Designing a minibinder against a Hyphobacterium DUF4019 protein

An arginine on one of the target's helices stood out in this site, a long, positively charged side chain with tryptophan and phenylalanine rings for neighbours. The target was a DUF4019 domain-containing protein from Hyphobacterium, or possibly one domain of it, and the binder was a 67-residue minibinder. All structures and outcomes here were model predictions, and experiments might show something different.

Target sequence: MRKFLSALIFWSFLLFSPHADAGQDEMATDAEVREAYDVFLDWLNAYQSEDYHQQWQLTDRRIRTWWPRQRWTDFMQASRRHTGELTSLEVLQAGPIEAETLPCTERGHCYRRGVRYVFLMFRTSYSGVEGELTEYVAMADSGGGWRFGGGNILNRPLGETSVIMTRTDESRYRHSFSQ

Starting binder sequence: GITLREYNLDVAEDVKEIIERIKRELAQAEKDADGGDPEDIAYIEQLKQDIETLKAAYDELIEKANQ

This is the structural model for those sequences.
């Protein structure tokens, strides 16, 4: 009788926890945004150095189930051959974002609810491509640390999404990374 | 450097060549398969999935080039 009452109280507490409504309770802190950004820089440096094995290791498991490793390497090599080197990168936005606010692909692939994301947006230039690009990334924490979770970077969608960039104030996040 | 459109089309052409290589690998795997062997079936399914993944990437590159 006491064990059942204790289990019911505990279970009821879990059901009414702020975690059930909890995009805000689960959102990345400023320190975690910086950590996610640092992992993204490692991912991008691996790509730039043609270390596609390391780049793959920094990529979230969901993307890994979509991309066979050899096909990821083939695709990254094709991209890297034509971009040349990254010559500039400016952070325009950085901050936590809820999966539900990120769009799904036309094929119905969406960012996963219950995964924490950090949104990063950049202005970039590459030696092989004329002009500047606006690029973005969703870094994911699926329980093993921050990993590349998708975005529109290297001038293409990688992973599951296109991000519609209409509601985030660029100036609000730029100072989160300024030294 | 090349324009963004030219870049997308150049990468798309490279991806198309990879897809055609995999299609040839698939045709050979289907010809060689023992019809009930689970390893042959799994390999054929993997090659089909690889083609679909790369086709999606190709289509996105072409769509981007036309924007």
């Amino acid at each position: 009788m006491r064990k059942f009452l204790s289990a019911l109280i505990f279970w009821s507490f879990l059901l009414f926890s702020p975690h059930a409504d909890a995009g805000q309770d689960e959102m990345a802190t400023d320190a975690e945004v910086r950590e996610a950004y640092d992992v993204f820089l490692d991912w991008l440096n691996a790509y730039q150095s043609e270390d596609y094995h390391q780049q793959w290791q920094l990529t979230d498991r969901r993307i890994r189930t979509w991309w066979p490793r050899q096909r990821w390497t083939d695709f990254m090599q094709a991209s890297r051959r034509h971009t040349g080197e990254l010559t500039s990168l400016e952070v325009l936005q950085a901050g936590p974002i809820e999966a539900e606010t990120l769009p799904c692909t036309e094929r119905g692939h969406c960012y996963r609810r219950g995964v924490r994301y950090v949104f990063l947006m950049f202005r970039t230039s590459y030696s092989g491509v004329e002009g500047e690009l606006t690029e973005y990334v969703a870094m994911a924490d699926s329980g093993g640390g921050w990993r590349f979770g998708g975005g529109n970077i290297l001038n293409r969608p990688l992973g599951e999404t296109s991000v519609i960039m209409t509601r985030t104030d660029e100036s609000r996040y730029r100072h989160s990374f300024s030294q | 450097g090349i324009t963004l459109r030219e870049y997308n089309l150049d990468v798309a052409e490279d991806v198309k060549e990879i897809i055609e290589r995999i299609k040839r690998e698939l045709a050979q795997a289907e010809k060689d398969a023992d019809g009930g062997d689970p390893e042959d079936i799994a390999y054929i399914e993997q090659l089909k999935q690889d083609i679909e993944t790369l086709k999606a990437a190709y289509d996105e590159l072409i769509e981007k080039a036309n924007q």

That arginine was the target's Arg71. In the starting model, the binder's first helix ran along it and past the target's Asp74, Phe75, Ala78, Arg81 and His82. The second helix met the target's Trp67, Arg71 and Phe75, while the binder's opening loop paired with the target's backbone at Gly128 and Glu130. Each candidate carried one or two swaps, chosen by a script and made on the parent, meaning the best design up to that point.

The first candidate, Glu63Arg, was predicted to perform worse against the target than the parent. The binder's Glu63, on the second helix, had made no steady contact with the target, and with arginine there the model found no reliable placement for the binder. The swap reversed a charge, but the contacts did not explain the loss.

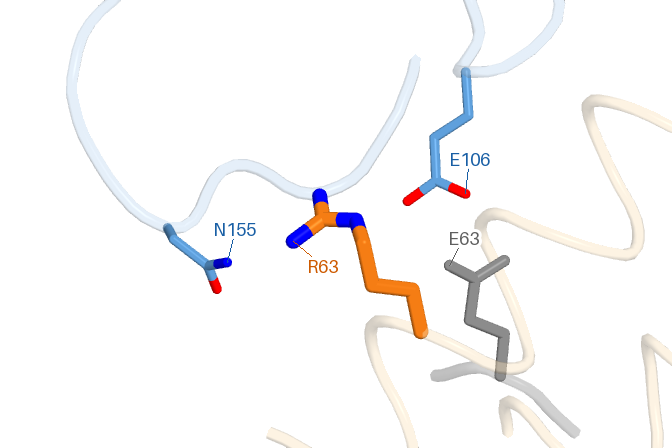
Glu63Arg near the target's Glu106 and Asn155, with the old side chain gray, the new one orange and target residues blue. The close-ups each come from a single predicted structure, whose polar contacts are dashed; the text goes by what most predictions agree on, which may be fewer bonds.

For Val11Thr, the model expected binding to fall. Val11, on the binder's first helix, had rested against the target's Ala78 and His82, whereas the variant had no dependable bound structure. Threonine is close to valine in shape but trades a methyl for a hydroxyl, so this spot probably favored a nonpolar surface.

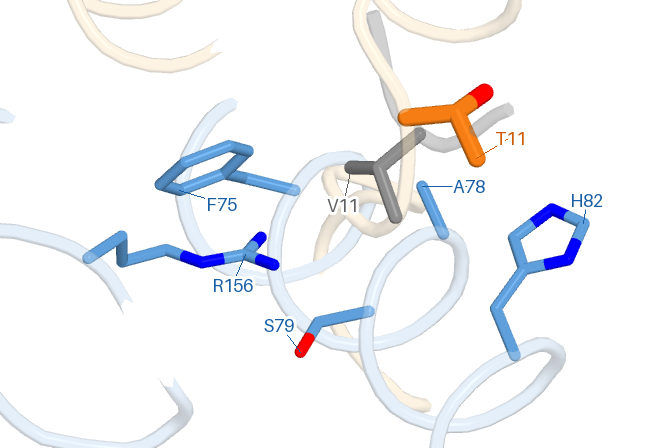
Val11Thr, overlaid on the parent's pose, with the target's Phe75, Ala78, Ser79 and His82.

In the Glu60Arg variant, predicted recognition of the target was poorer. Glu60, on the binder's second helix, had lain against the target's Pro157, and the arginine version could not be placed with confidence. A positive charge may have been unwelcome near the target's Arg107.

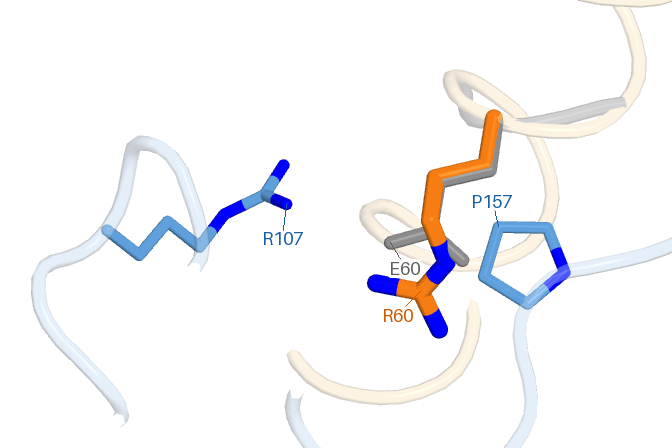
Glu60Arg, overlaid on the parent's pose, with the target's Arg107 and Pro157.

The Ile2Thr/Leu61Lys variant seemed, in the model, to bind less strongly than the parent. The binder's loop residue Ile2 had hydrogen-bonded to the target's Gly128 and Glu130, backbone to backbone, and Leu61 on the second helix had only grazed the target's Phe75 and Arg156. The variant's position was uncertain. Both swaps made a hydrophobic residue more polar, and their effects could not be separated.

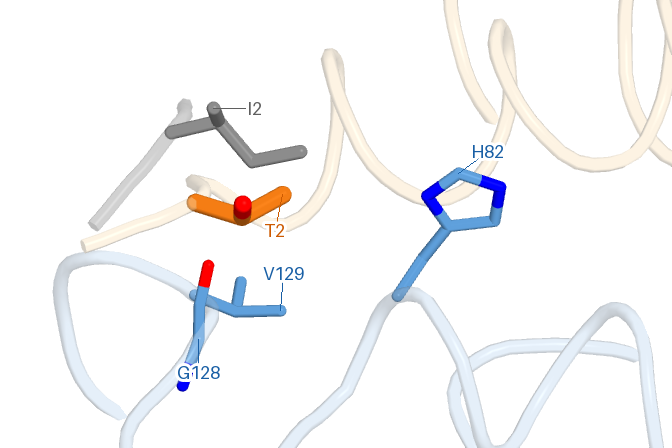
Ile2Thr, overlaid on the parent's pose, with the target's His82, Gly128 and Val129.

With Lys64Met, binding was expected to increase greatly relative to the parent. Lys64, late in the binder's second helix, had just brushed the target's Asn152 and Asn155, while methionine settled against Asn155 and Arg156. The binder shifted, and its Tyr7 gained packing and a hydrogen bond to the backbone at the target's Ser79. An uncharged, hydrophobic chain probably sat more comfortably beside an arginine than lysine could. This candidate became the parent.

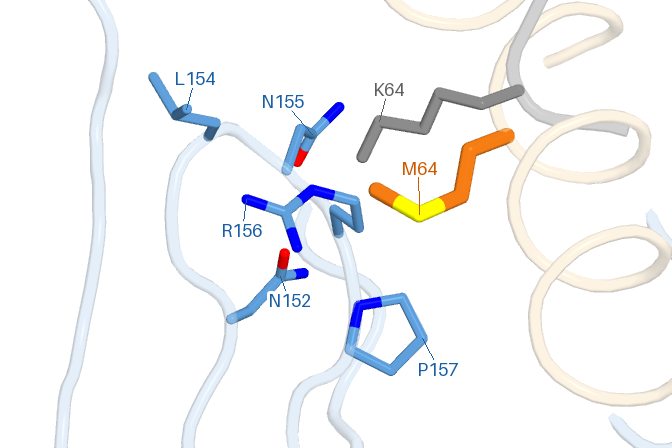
Lys64Met beside the target's Asn152, Asn155 and Arg156.

Against the target, Arg21Tyr was predicted to perform far worse than the parent. Arg21, on the binder's first helix, had formed a salt bridge with the target's Asp74, although it also lay near the like charge of Arg71. Tyrosine gave no trustworthy complex. The salt bridge was apparently worth more than relief from that repulsion, though the ring may also have fitted poorly.

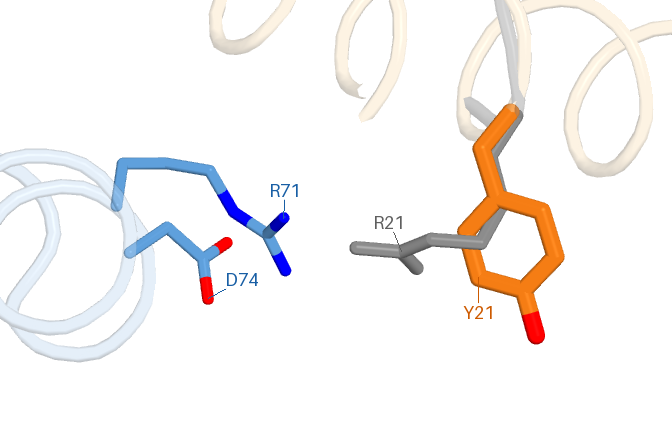
Arg21Tyr, overlaid on the parent's pose, with the target's Arg71 and Asp74.

For Gln46Glu/Asp50Thr, the model expected binding to fall sharply. On the binder's second helix, Gln46 had made only glancing contact with the target's Pro68, while Asp50 had both leaned on Arg71 and formed a salt bridge with it. No convincing arrangement emerged for the variant. Losing that charge pair was a plausible cause, but this candidate alone could not assign the blame.

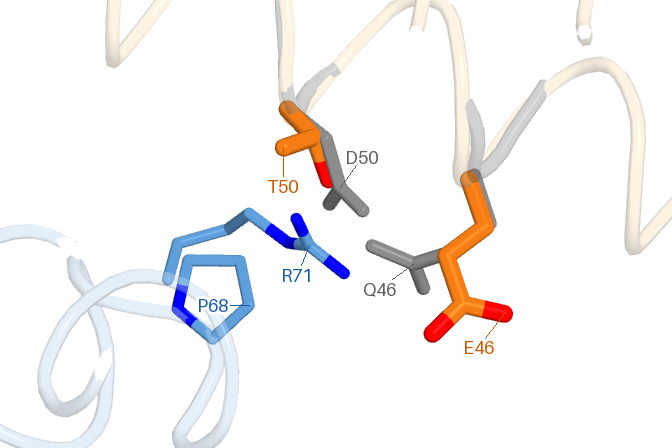
Gln46Glu/Asp50Thr, overlaid on the parent's pose, with the target's Pro68 and Arg71.

In the Met64Leu variant, predicted recognition of the target was intact. Leucine kept methionine's contact with the target's Asn155 but not with Arg156. Elsewhere, the binder's Leu54 gained packing on the target's Trp67, and its Glu60 formed a salt bridge with the target's Arg107. Hydrophobic character seemed to matter more than exact shape at position 64. The parent kept methionine.

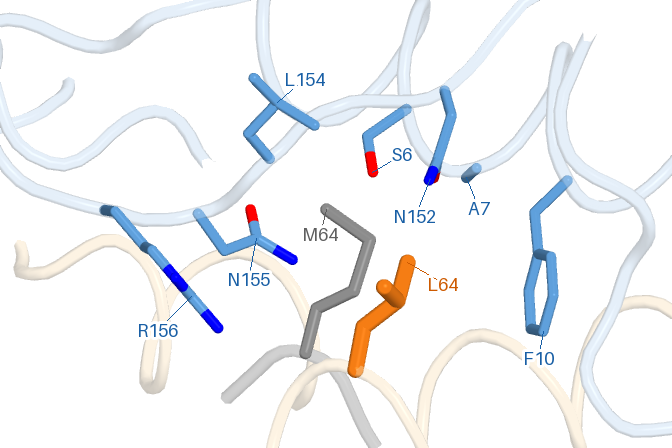
Met64Leu with the target's Ser6, Phe10, Asn155 and Arg156.

The Ala56Trp variant appeared, by prediction, to bind more strongly than the parent. Ala56, on the binder's second helix, had scarcely reached the target's Arg107, whereas tryptophan lay against both Arg107 and His109. A broad indole ring can span a gap that a methyl group leaves open, and it pairs well with flat arginine and histidine side chains, which may explain the gain. The swap was carried forward.

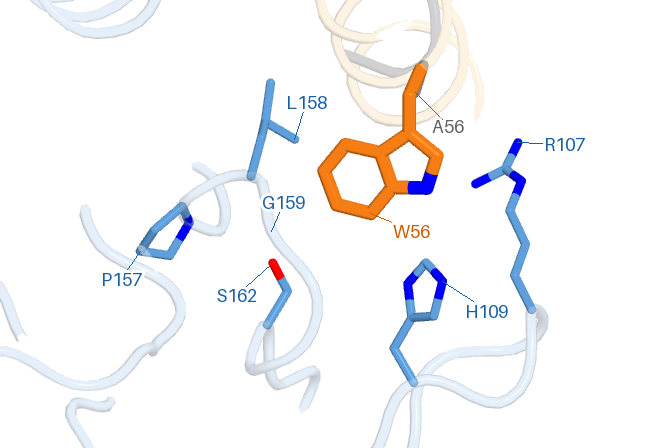
Ala56Trp beside the target's Arg107, His109 and Pro157.

Once Leu54Glu was introduced, binding was expected to decrease relative to the parent. Leu54, on the binder's second helix, had been pressed against the target's Arg71, but glutamate only skimmed Trp67 and Arg71. The binder moved, and its Thr53 lost contact with the target's Pro68. Although an acid might look attractive beside arginine, no salt bridge formed, suggesting that this position called for nonpolar packing.

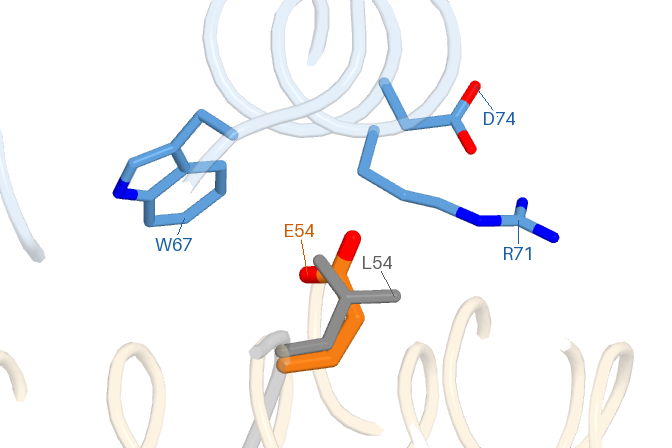
Leu54Glu with the target's Trp67, Arg71 and Asp74.

Against the target, Ile18Lys performed far worse than the parent in the prediction. Ile18, on the binder's first helix, had rested on the target's Asp74. Rather than pairing with that acid, lysine turned up in a different binding arrangement, against the target's Glu106 and in a salt bridge with Asp169. The original fit probably depended on isoleucine's compact hydrophobic bulk.

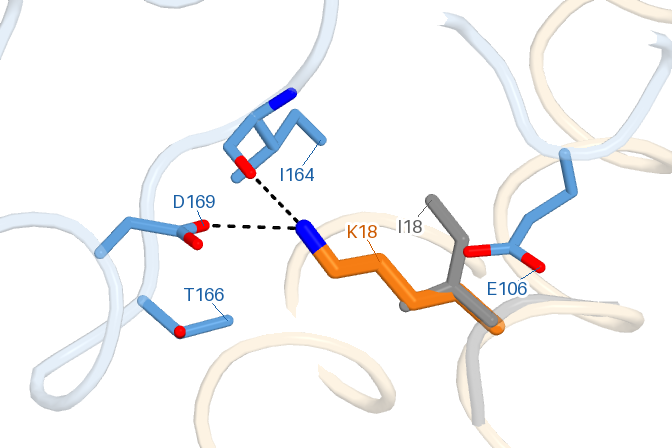
Ile18Lys, with the parent overlaid on the new pose, near the target's Glu106 and Asp169.

For Gln49Lys/Leu54Phe, the model expected binding to rise. Position 49, on the binder's second helix, made no lasting target contact with either side chain. Where Leu54 had met the target's Arg71, phenylalanine also reached Trp67 and Phe75. With a shift of the binder, its Glu25 gained a salt bridge to Arg71 and its Asp14 met the target's Ala78, while its Thr53 left the target's Pro68. The contacts pointed to the ring joining an aromatic cluster, although neither swap was tested alone. Both passed into the new parent.

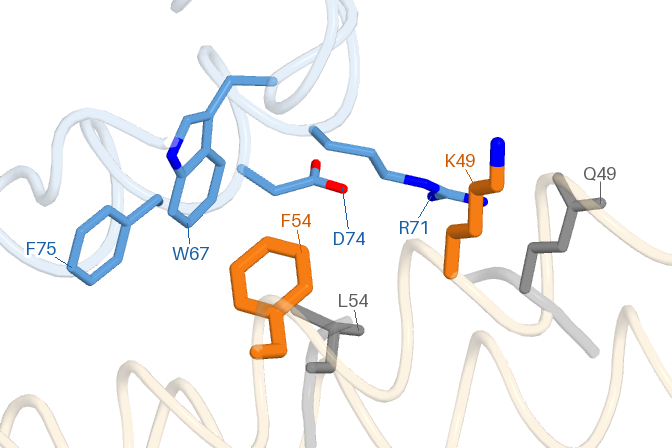
Gln49Lys/Leu54Phe with the target's Trp67, Arg71, Asp74 and Phe75.

In the Asp50Ser variant, predicted recognition of the target was much poorer. The binder's Asp50 had still been packed and charge-paired with the target's Arg71, and serine left the model without a reliable complex. This time the position changed alone. Together with the earlier threonine variant, the result suggested that a small hydroxyl side chain could not replace the carboxylate.

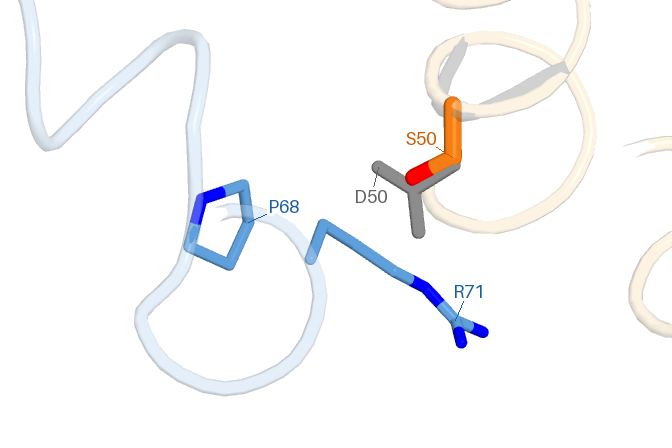
Asp50Ser, overlaid on the parent's pose, with the target's Pro68 and Arg71.

The Asp14Trp/Ala57Ile variant seemed, as modelled, to bind far less strongly than the parent. Asp14, on the binder's first helix, had touched the target's Ala78, formed a salt bridge with Arg81 and hydrogen-bonded to His82. Ala57, on the second helix, had sat against the target's Phe75. The variant bound in another orientation, with tryptophan on the target's Thr83 and Ile153 and isoleucine on Trp67 and Phe75. Lost polar bonds, crowding or both could have been responsible.

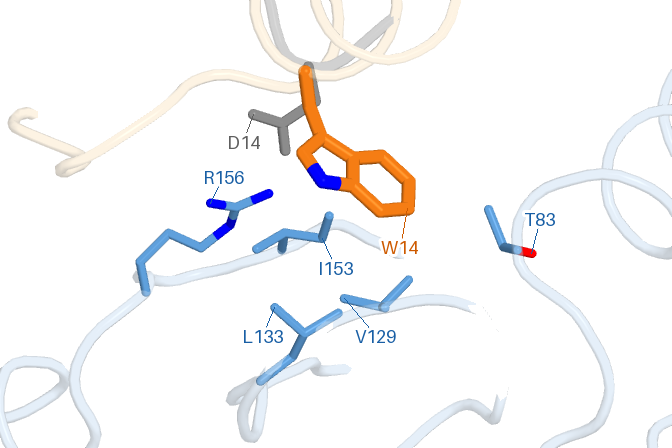
Asp14Trp, with the parent overlaid on the new pose, near the target's Thr83 and Ile153.

With Leu47Ile, binding was expected to stay level with the parent. Leu47, on the binder's second helix, had been at the very edge of contact with the target's Arg71, and isoleucine made no steady contact. The binder's Asp14 also lost its packing on the target's Ala78, apparently at little cost. The parent was retained.

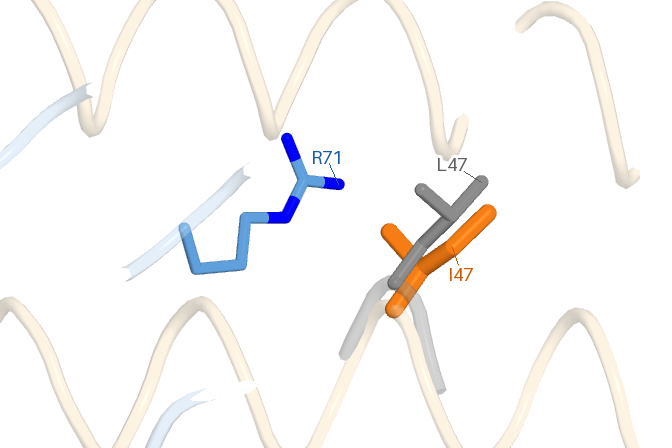
Leu47Ile near the target's Arg71.

Against the target, Leu47Val was predicted to perform on par with the parent. Valine brushed the target's Arg71 much as leucine had, and the binder's Asp14 again slipped off the target's Ala78. This peripheral position appeared indifferent among these three branched hydrophobic residues, and leucine stayed.

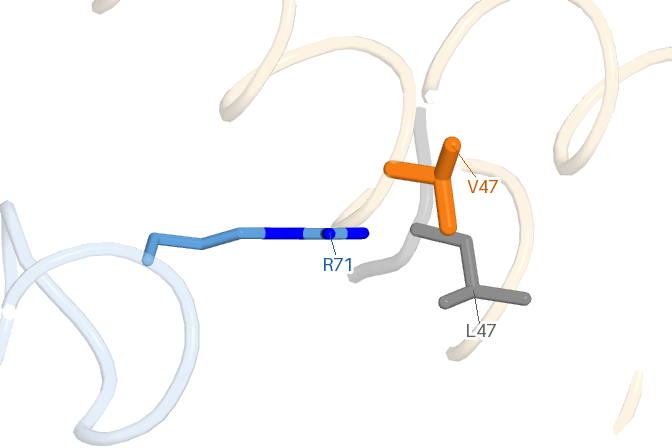
Leu47Val near the target's Arg71.

The best design overall therefore carried Gln49Lys/Leu54Phe/Ala56Trp/Lys64Met. It was predicted to bind far better than the starting design, and its interface was modelled with confidence.

Final binder sequence: GITLREYNLDVAEDVKEIIERIKRELAQAEKDADGGDPEDIAYIEQLKKDIETFKWAYDELIEMANQ

In this final model, the binder's Trp56 lay against the target's Phe13, and its Met64 against the target's Leu5 and Ile9. These hydrophobic partners differed from those seen when the swaps were introduced, so the explanations for those gains remained tentative.

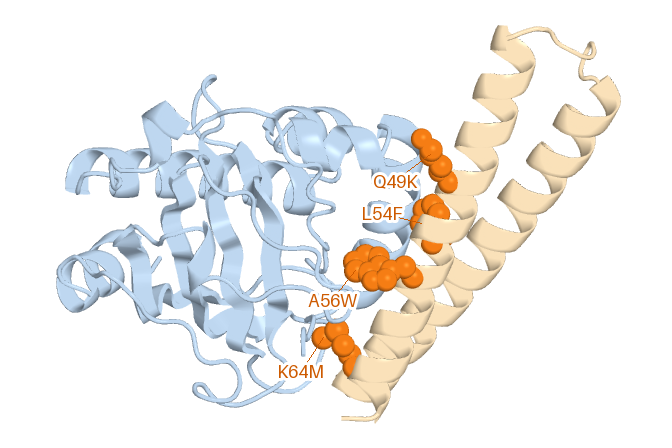
The final complex, with the target pale blue, the binder pale orange and side chains that differ from the start as orange spheres.

Taken together, the predictions favored a binder that matched the charges along the target's helix: Asp50 for the target's Arg71 and Arg21 for its Asp74. The binder's Glu25 also paired with Arg71, and its Asp14 with the target's Arg81 and His82, though neither was tested alone. The binder's Ile2 backbone, Leu4 and Tyr7 held the end near the target's Val129. Nonpolar side chains were favored at binder positions 11 and 18, along with tryptophan at 56 and methionine or leucine at 64. Phenylalanine at 54 appeared well suited to the target's Trp67, Arg71 and Phe75.

The predictions argued against removing the charge at binder position 21 or 50, placing arginine at 60 or 63, making position 11 polar, or enlarging 14 and 57 together. They also disfavored lysine at 18 and glutamate at 54, where hydrophobic packing seemed to serve better even with an opposite charge close by on the target.